# Nanobody mutations at the surface of a mitochondrial Rho GTPase

An arginine, set in a short loop between two helices, is the most distinctive residue of the site examined here. The target is the mitochondrial Rho GTPase 1-A-like protein of Percomorphaceae, possibly a single domain of it, and the binder is a 118-residue nanobody.

Target sequence: PQLTCVSFLLQLKLSCIKALTRIFKITDLDNDGILNDNELNFFQRTCFNTPLAPQALEDVKNVVRRNMADGVKDNGLTLKGFLFLHTLFIQRGRHETTWTVLRRFGYDDDLELTQEYLFPM

Starting nanobody: QVQLQESGGGLVQAGGSLRLSCAASGYTVSNYETGWYRQAPGKEREFVAAIFYEGYTNYADSVKGRFTISRDNAKNTVYLQMNSLKPEDTAVYYCAAPAGLEVEYPYWGQGTQVTVSS

Predicted starting complex, target first:
Amino acid sequence: PQLTCVSFLLQLKLSCIKALTRIFKITDLDNDGILNDNELNFFQRTCFNTPLAPQALEDVKNVVRRNMADGVKDNGLTLKGFLFLHTLFIQRGRHETTWTVLRRFGYDDDLELTQEYLFPM
Amino acid sequence: QVQLQESGGGLVQAGGSLRLSCAASGYTVSNYETGWYRQAPGKEREFVAAIFYEGYTNYADSVKGRFTISRDNAKNTVYLQMNSLKPEDTAVYYCAAPAGLEVEYPYWGQGTQVTVSS
């Protein structure tokens, strides 16, 4: 799984960027290109079964803001910010965070959508 | 609530071995990642190893081949087997619960001291 999403230099591969972009667009419920606080909290609960505390949410935005000029807009996370955050997790050895997200949205170890996800009964 | 409790640290001679344990509650170790981190005096906390919910593992380069992360799902416990210990492995070792989007490590144990004497 690590090699499918992440290059040898600990950067996101195109297939992983494509998957995370799809996930961003699904999460962006109002289709404004920005994940607001409510969308991020819903995303957190959906993927990790825990709430995102208000201070933790602000810390995410501050880290992204300091490191990616276009990563935060209108007090929410842009696609660039979302991708940067996952790159940061990978580089800090937190591959598990990104793969939890991918699997929750139906991706297998080869970044293909599973049959169970595509054809739920 | 997520709670983590490390144990198994101690004083050991270089070349020796220790096994650390991380007893978890508030989440299921078979369904989420669990990681080990360490912090030496005067240094920043650094990644050591993680186990993913399919059971595959990732290690920092400095510990590959010497450390093995594993888990016991029945006891909801994650282990770090540390072999061929070196003085530079001396640190407080922490386990961390599954990370969501939090950029700070979200849940930590109290830490267990590992001291490797030459």

All structures and binding effects described here are inferred by computation, not measured. Residues are numbered sequentially along each chain, without an antibody numbering scheme. Each trial mutates the incumbent, the best design so far, and is compared with it. The first incumbent is the starting nanobody, which has no reliably predicted position on the target.

## Trial 1: Y53H

Y53H is expected to leave binding essentially as it is. The binder's CDR2 tyrosine becomes a smaller, more polar ring, but neither version docks convincingly, so no contacts can be assigned. The starting design remains the incumbent.

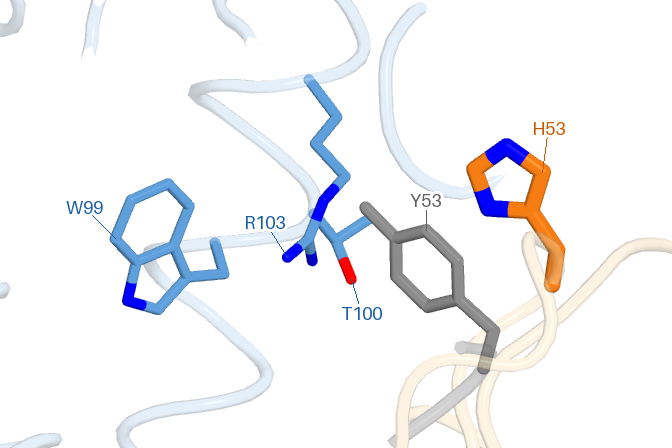
Y53H near target Trp99, Thr100 and Arg103, with the old side chain gray, the new one orange and target residues blue. Throughout, dashed lines are the polar contacts of just the one model drawn; some don't hold up in repeat predictions, and the text doesn't count them.

## Trial 2: E33K and G100W

The variant carrying E33K and G100W is predicted to bind worse than the incumbent. It reverses a charge in CDR1 and replaces a flexible CDR3 glycine with the bulkiest side chain. The pose remains uncertain, neither mutation can be singled out, and both are dropped.

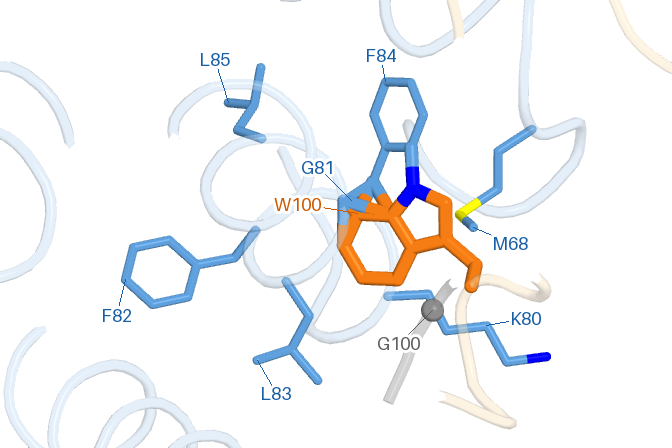
G100W near target Met68 and Lys80 to Leu85, with the old binder laid onto the new pose.

## Trial 3: Y53F

With Y53F on the binder, predicted binding stays roughly flat. Removing the hydroxyl from this CDR2 ring does not settle the nanobody on the target, and the tyrosine stays.

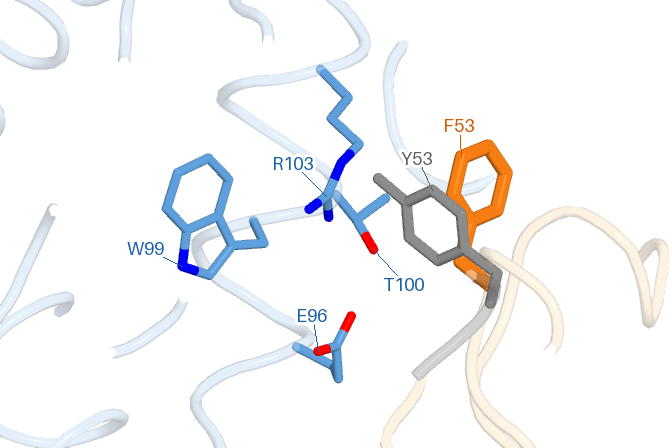
Y53F near target Glu96, Trp99, Thr100 and Arg103.

## Trial 4: E33N

Introduced into this binder, E33N is a roughly neutral change for predicted binding. A shorter, uncharged amide replaces the CDR1 acid. Without a dependable pose, this says little about the value of the charge, and the mutation is not kept.

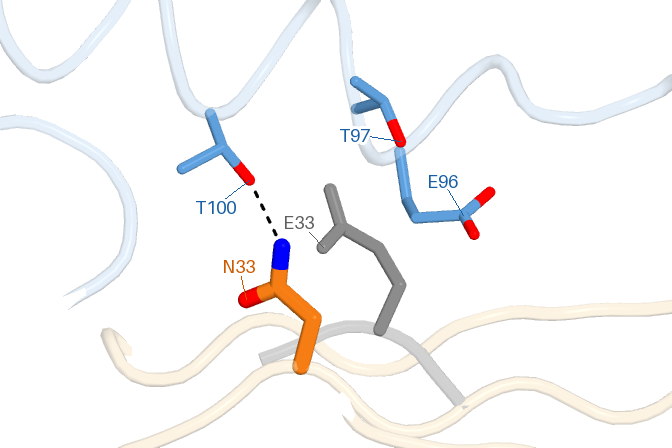
E33N near target Glu96, Thr97 and Thr100.

## Trial 5: Y53W

Y53W is expected to make little difference to binding. Like histidine and phenylalanine, the larger indole leaves docking unresolved, which suggests that ring type here is not what limits the starting design. The incumbent is unchanged.

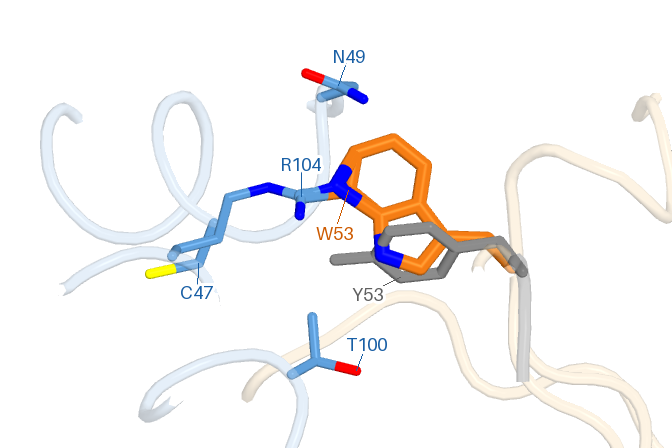
Y53W near target Cys47, Asn49, Thr100 and Arg104, with the old binder laid onto the new pose.

## Trial 6: Y32F and G100A

The Y32F and G100A variant is modelled as a worse binder than the incumbent. CDR1 loses a hydroxyl and CDR3 gains a methyl group. No trustworthy interface emerges to explain the decline, and the pair is discarded.

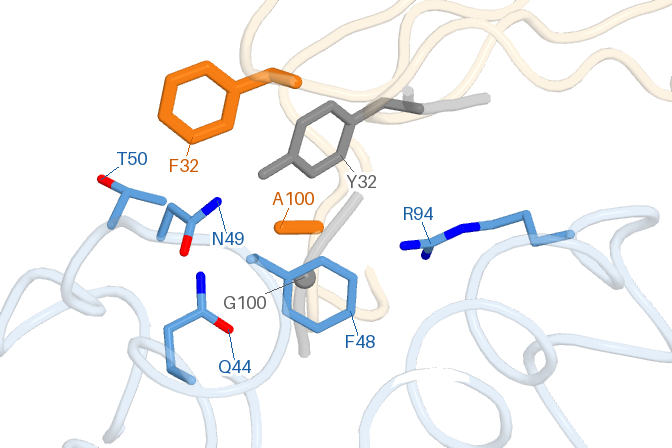
Y32F and G100A near target Gln44, Phe48, Asn49, Thr50 and Arg94.

## Trial 7: G100N and E102Y

With G100N and E102Y, both in CDR3, predicted binding falls, and neither is retained. The pose is still undefined. Each variant that has lost ground so far replaces binder Gly100, although always alongside another mutation.

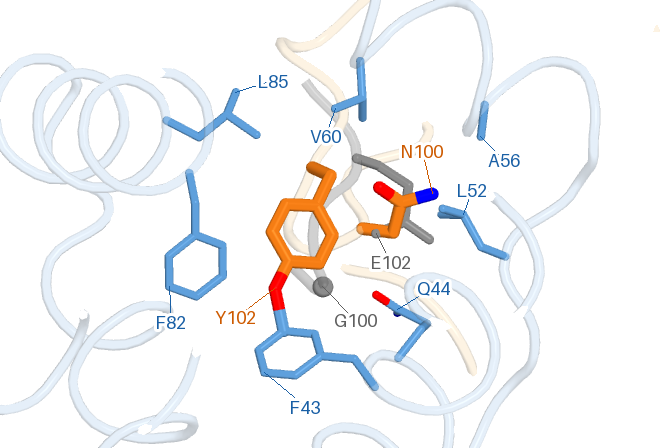
G100N and E102Y near target Phe43, Gln44, Leu52, Ala56, Val60, Phe82 and Leu85.

## Trial 8: P98A

P98A is a large improvement for predicted binding and becomes the incumbent. The nanobody now docks in a defined way, yet its Ala98 only grazes target Arg94, so direct contact hardly explains the gain. Proline restricts backbone angles and lacks an amide hydrogen. Its removal plausibly lets CDR3 adopt a shape that fits the target.

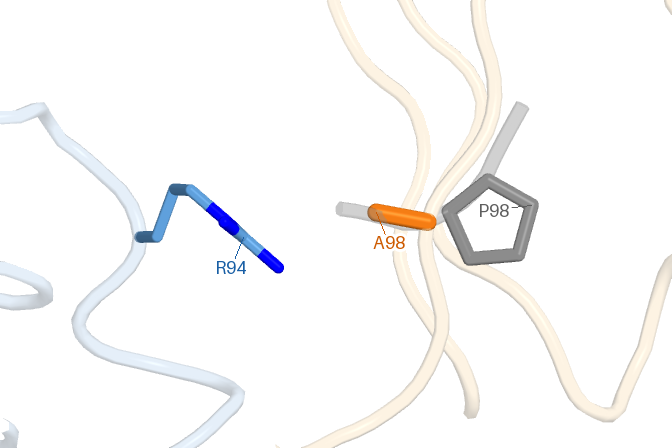
P98A near target Arg94, with the old binder laid onto the new pose.

## Trial 9: L101T

L101T is expected to weaken binding. Binder Leu101, in CDR3, rests against target Phe43 and Leu52 and hydrogen-bonds through its backbone to Gln44. Threonine keeps the Phe43 contact and backbone bond, trades Leu52 for Leu85, and adds a hydrogen bond to Gln44. Elsewhere, binder Val103 gains contact with target Arg92, while binder Ala99 loses its backbone bond to Gln44.

A small polar side chain probably covers this hydrophobic surface less well, despite its extra bond. Leucine stays.

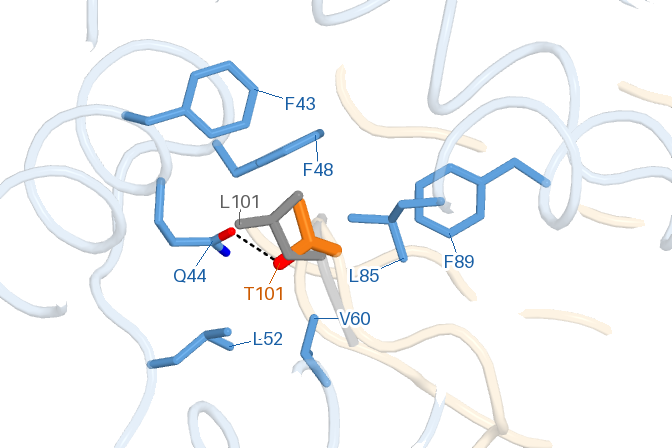
L101T near target Phe43, Gln44, Phe48, Leu52, Val60, Leu85 and Phe89.

## Trial 10: Y56R and V103I

The variant with Y56R and V103I is predicted to bind better, and becomes the incumbent. In CDR2, Tyr56 lies against target Glu96. Arginine adds a salt bridge to that acid and also meets target Arg103, an uncomfortably close like charge. Binder Glu54 loses its salt bridge to Arg103.

In CDR3, Val103 contacts target Leu85, Leu88 and Phe89, with a backbone hydrogen bond to Arg94. Isoleucine preserves these and extends to Val63 and Arg92. Fuller hydrophobic packing and the new charge pair could each contribute, but the trial cannot separate them.

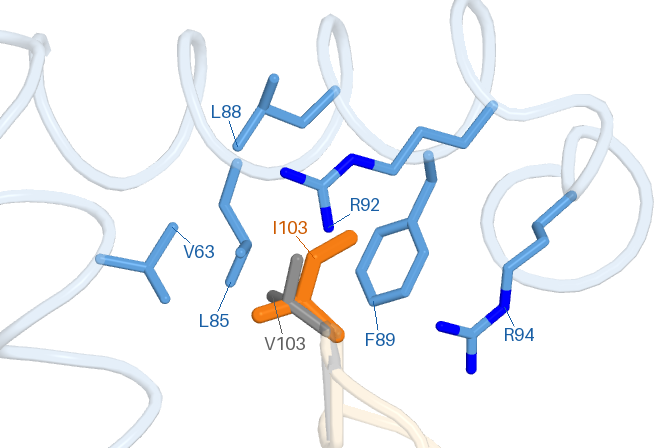
V103I near target Val63, Leu85, Leu88, Phe89, Arg92 and Arg94.

## Trial 11: Y32T and E33D

With Y32T and E33D in CDR1, predicted binding drops sharply. Binder Tyr32 leans on target Thr50, whereas threonine makes no lasting contact. Binder Glu33 both lies along target Arg94 and forms a salt bridge with it. The shorter aspartate keeps the bridge and hydrogen-bonds to Thr97, but loses the packing.

Binder Asn31 and Tyr53 gain contacts with target Thr50 and Asn49 respectively, while binder Asn58 releases Gly93 and His95, and Ile103 leaves Val63. Shortening both side chains seems to shift the wider interface, and the pair is rejected.

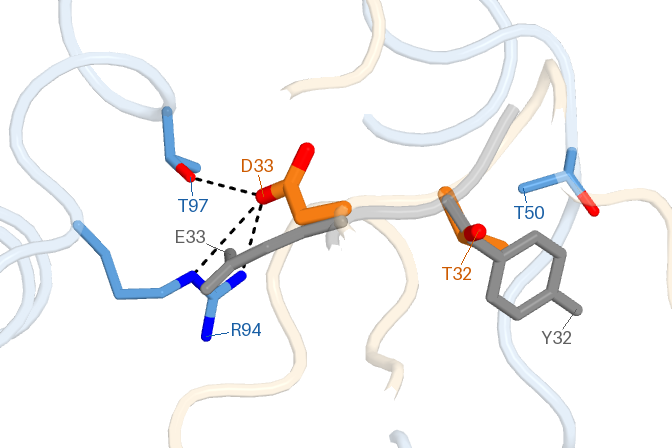
Y32T and E33D near target Thr50, Arg94 and Thr97.

## Trial 12: G100R

G100R is a severe setback for predicted binding. Binder Gly100 lightly brushes target Gln44, Phe48, Phe89, Arg94 and Thr97, and with arginine in its place the defined pose disappears. A long, charged side chain probably finds no room among these neighbours. Glycine is retained.

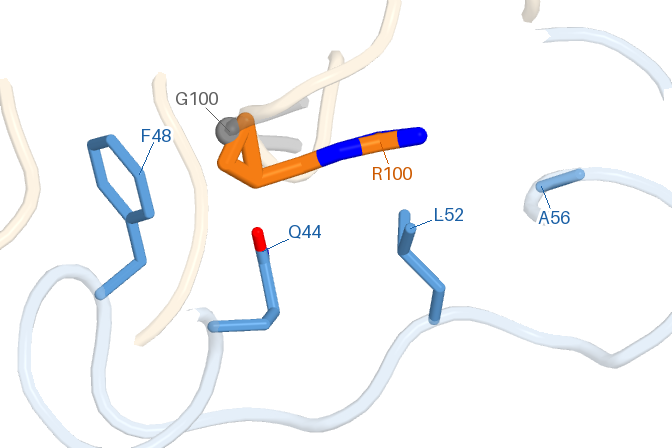
G100R near target Gln44, Phe48, Leu52 and Ala56.

## Trial 13: Y32H and I103F

Y32H and I103F together are expected to leave binding about level. Histidine makes only marginal contact with target Thr50, where tyrosine sits firmly. Phenylalanine keeps isoleucine's contacts except Leu85. Binder Leu101 gains target Phe48, while binder Asn58 and Glu104 lose His95 and Val63 respectively. The hydrophobic patch appears to accept a ring, although opposing effects could cancel. The incumbent stands.

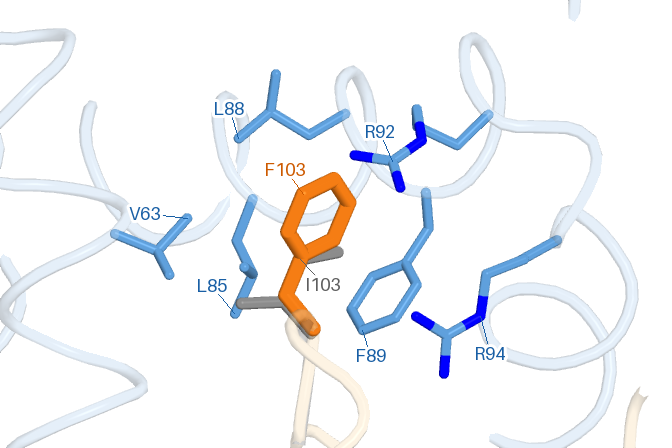
I103F near target Val63, Leu85, Leu88, Phe89, Arg92 and Arg94.

## Trial 14: G100T

The G100T variant is modelled as a far worse binder and is discarded. Threonine replaces glycine's light contacts with packing against target Phe48 and a backbone hydrogen bond to Arg94, and binder Tyr53 gains a bond to Asn49. However, binder Leu101 loses its backbone bond to Gln44, and Arg56 separates from target Arg103.

Every variant replacing Gly100 has fared worse, including both single mutations. Tight space, or a backbone conformation that favors glycine, would account for this.

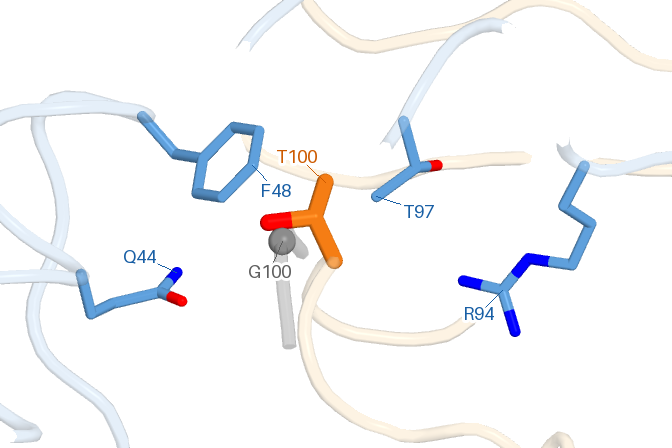
G100T near target Gln44, Phe48, Arg94 and Thr97.

## Trial 15: E102Q

With E102Q on the binder, predicted binding rises greatly, making this the incumbent. Like glutamate, the CDR3 glutamine contacts target Leu52 and bonds through its backbone to Arg94. It gives up Ala56, and binder Ala99 loses its backbone bond to Gln44, so the contacts do not explain the gain. Possibly an amide of the same length is easier to bury beside Leu52 than an acid with no salt-bridge partner.

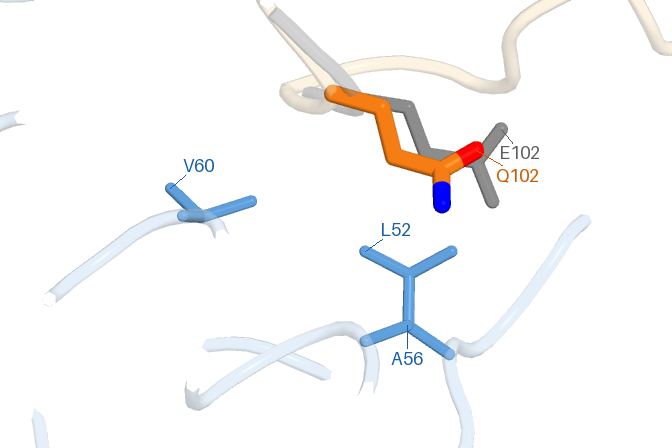
E102Q near target Leu52, Ala56 and Val60.

## Trial 16: N31S

N31S is a setback for predicted binding. Binder Asn31, in CDR1, makes a backbone hydrogen bond to target Thr50, whereas serine only skims Phe48 and Thr50. Because that bond involves the main chain, asparagine presumably helps by positioning the loop. It is kept.

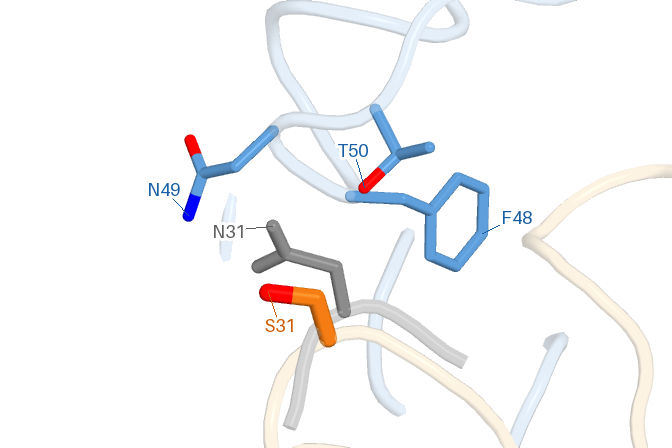
N31S near target Phe48, Asn49 and Thr50.

## Trial 17: R56Y and Q102N

R56Y and Q102N together are expected to weaken binding greatly. The restored tyrosine still contacts target Glu96 and Arg103, without the like-charge repulsion. Asparagine keeps the backbone bond to Arg94 but no longer reaches Leu52.

Binder Glu33, Gly100 and Leu101 gain contacts with target Thr97, Arg94 and Leu52 respectively, but Ile103 loses Leu88 and Arg92, and Glu104 loses Val63. CDR3 may be slipping from its hydrophobic seat, although neither mutation is isolated. Both are dropped.

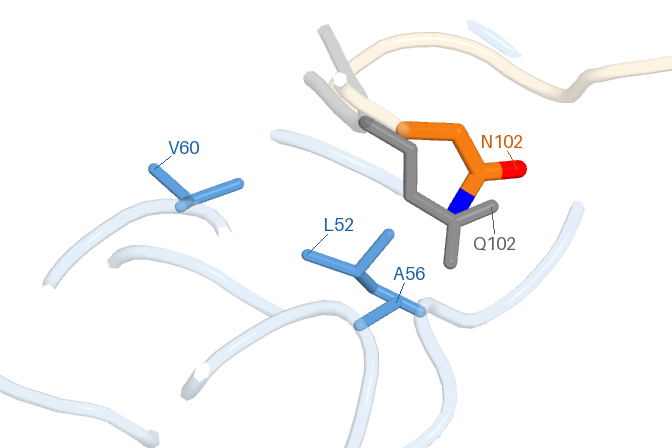
Q102N near target Leu52, Ala56 and Val60.

## The final design and what the target wants

The best design is the incumbent from trial 15, carrying Y56R, P98A, E102Q and V103I. It has a confidently modelled interface and is predicted to bind far better than the start.

Final nanobody: QVQLQESGGGLVQAGGSLRLSCAASGYTVSNYETGWYRQAPGKEREFVAAIFYEGRTNYADSVKGRFTISRDNAKNTVYLQMNSLKPEDTAVYYCAAAAGLQIEYPYWGQGTQVTVSS

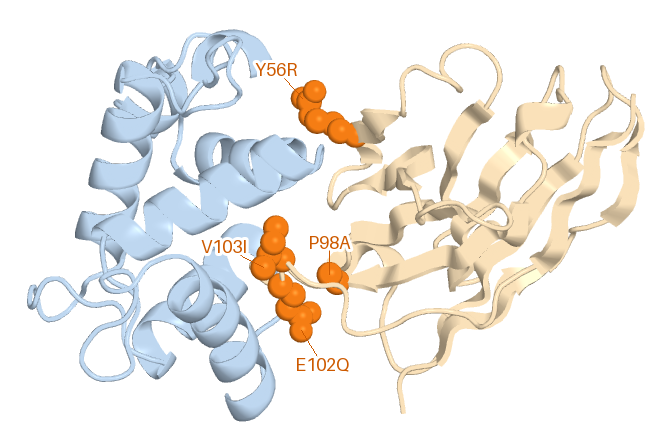
The final complex, with the target pale blue, the binder pale orange and side chains that differ from the start as orange spheres.

The predictions favor a binder that surrounds target Arg94. Binder Glu33 supplies a salt bridge, Phe52 and Tyr105 lie against the arginine, and Tyr105 and the backbones of Gln102 and Ile103 hydrogen-bond to it. Alongside, the target's helices call for substantial hydrophobic side chains: Leu101 against Phe43 and Leu85, and Ile103 against Val63, Leu85, Leu88 and Phe89. The CDR3 loop presenting them does best with alanine at 98, glycine at 100 and a long, neutral glutamine at 102.

Around this core, binder Asn31 and Tyr32 hold target Thr50, Tyr53 covers Phe48, Thr97 and Thr100, Asn58 meets Gly93 and His95, and Glu104 pairs with Arg66. Binder Arg56 lies against Glu96, but its own benefit is unproven and its salt bridge is absent from the final model. The predictions argue against proline at binder position 98, any side chain at 100, a small polar residue at 101, an acid at 102, serine at 31, and shortening positions 32 and 33 together.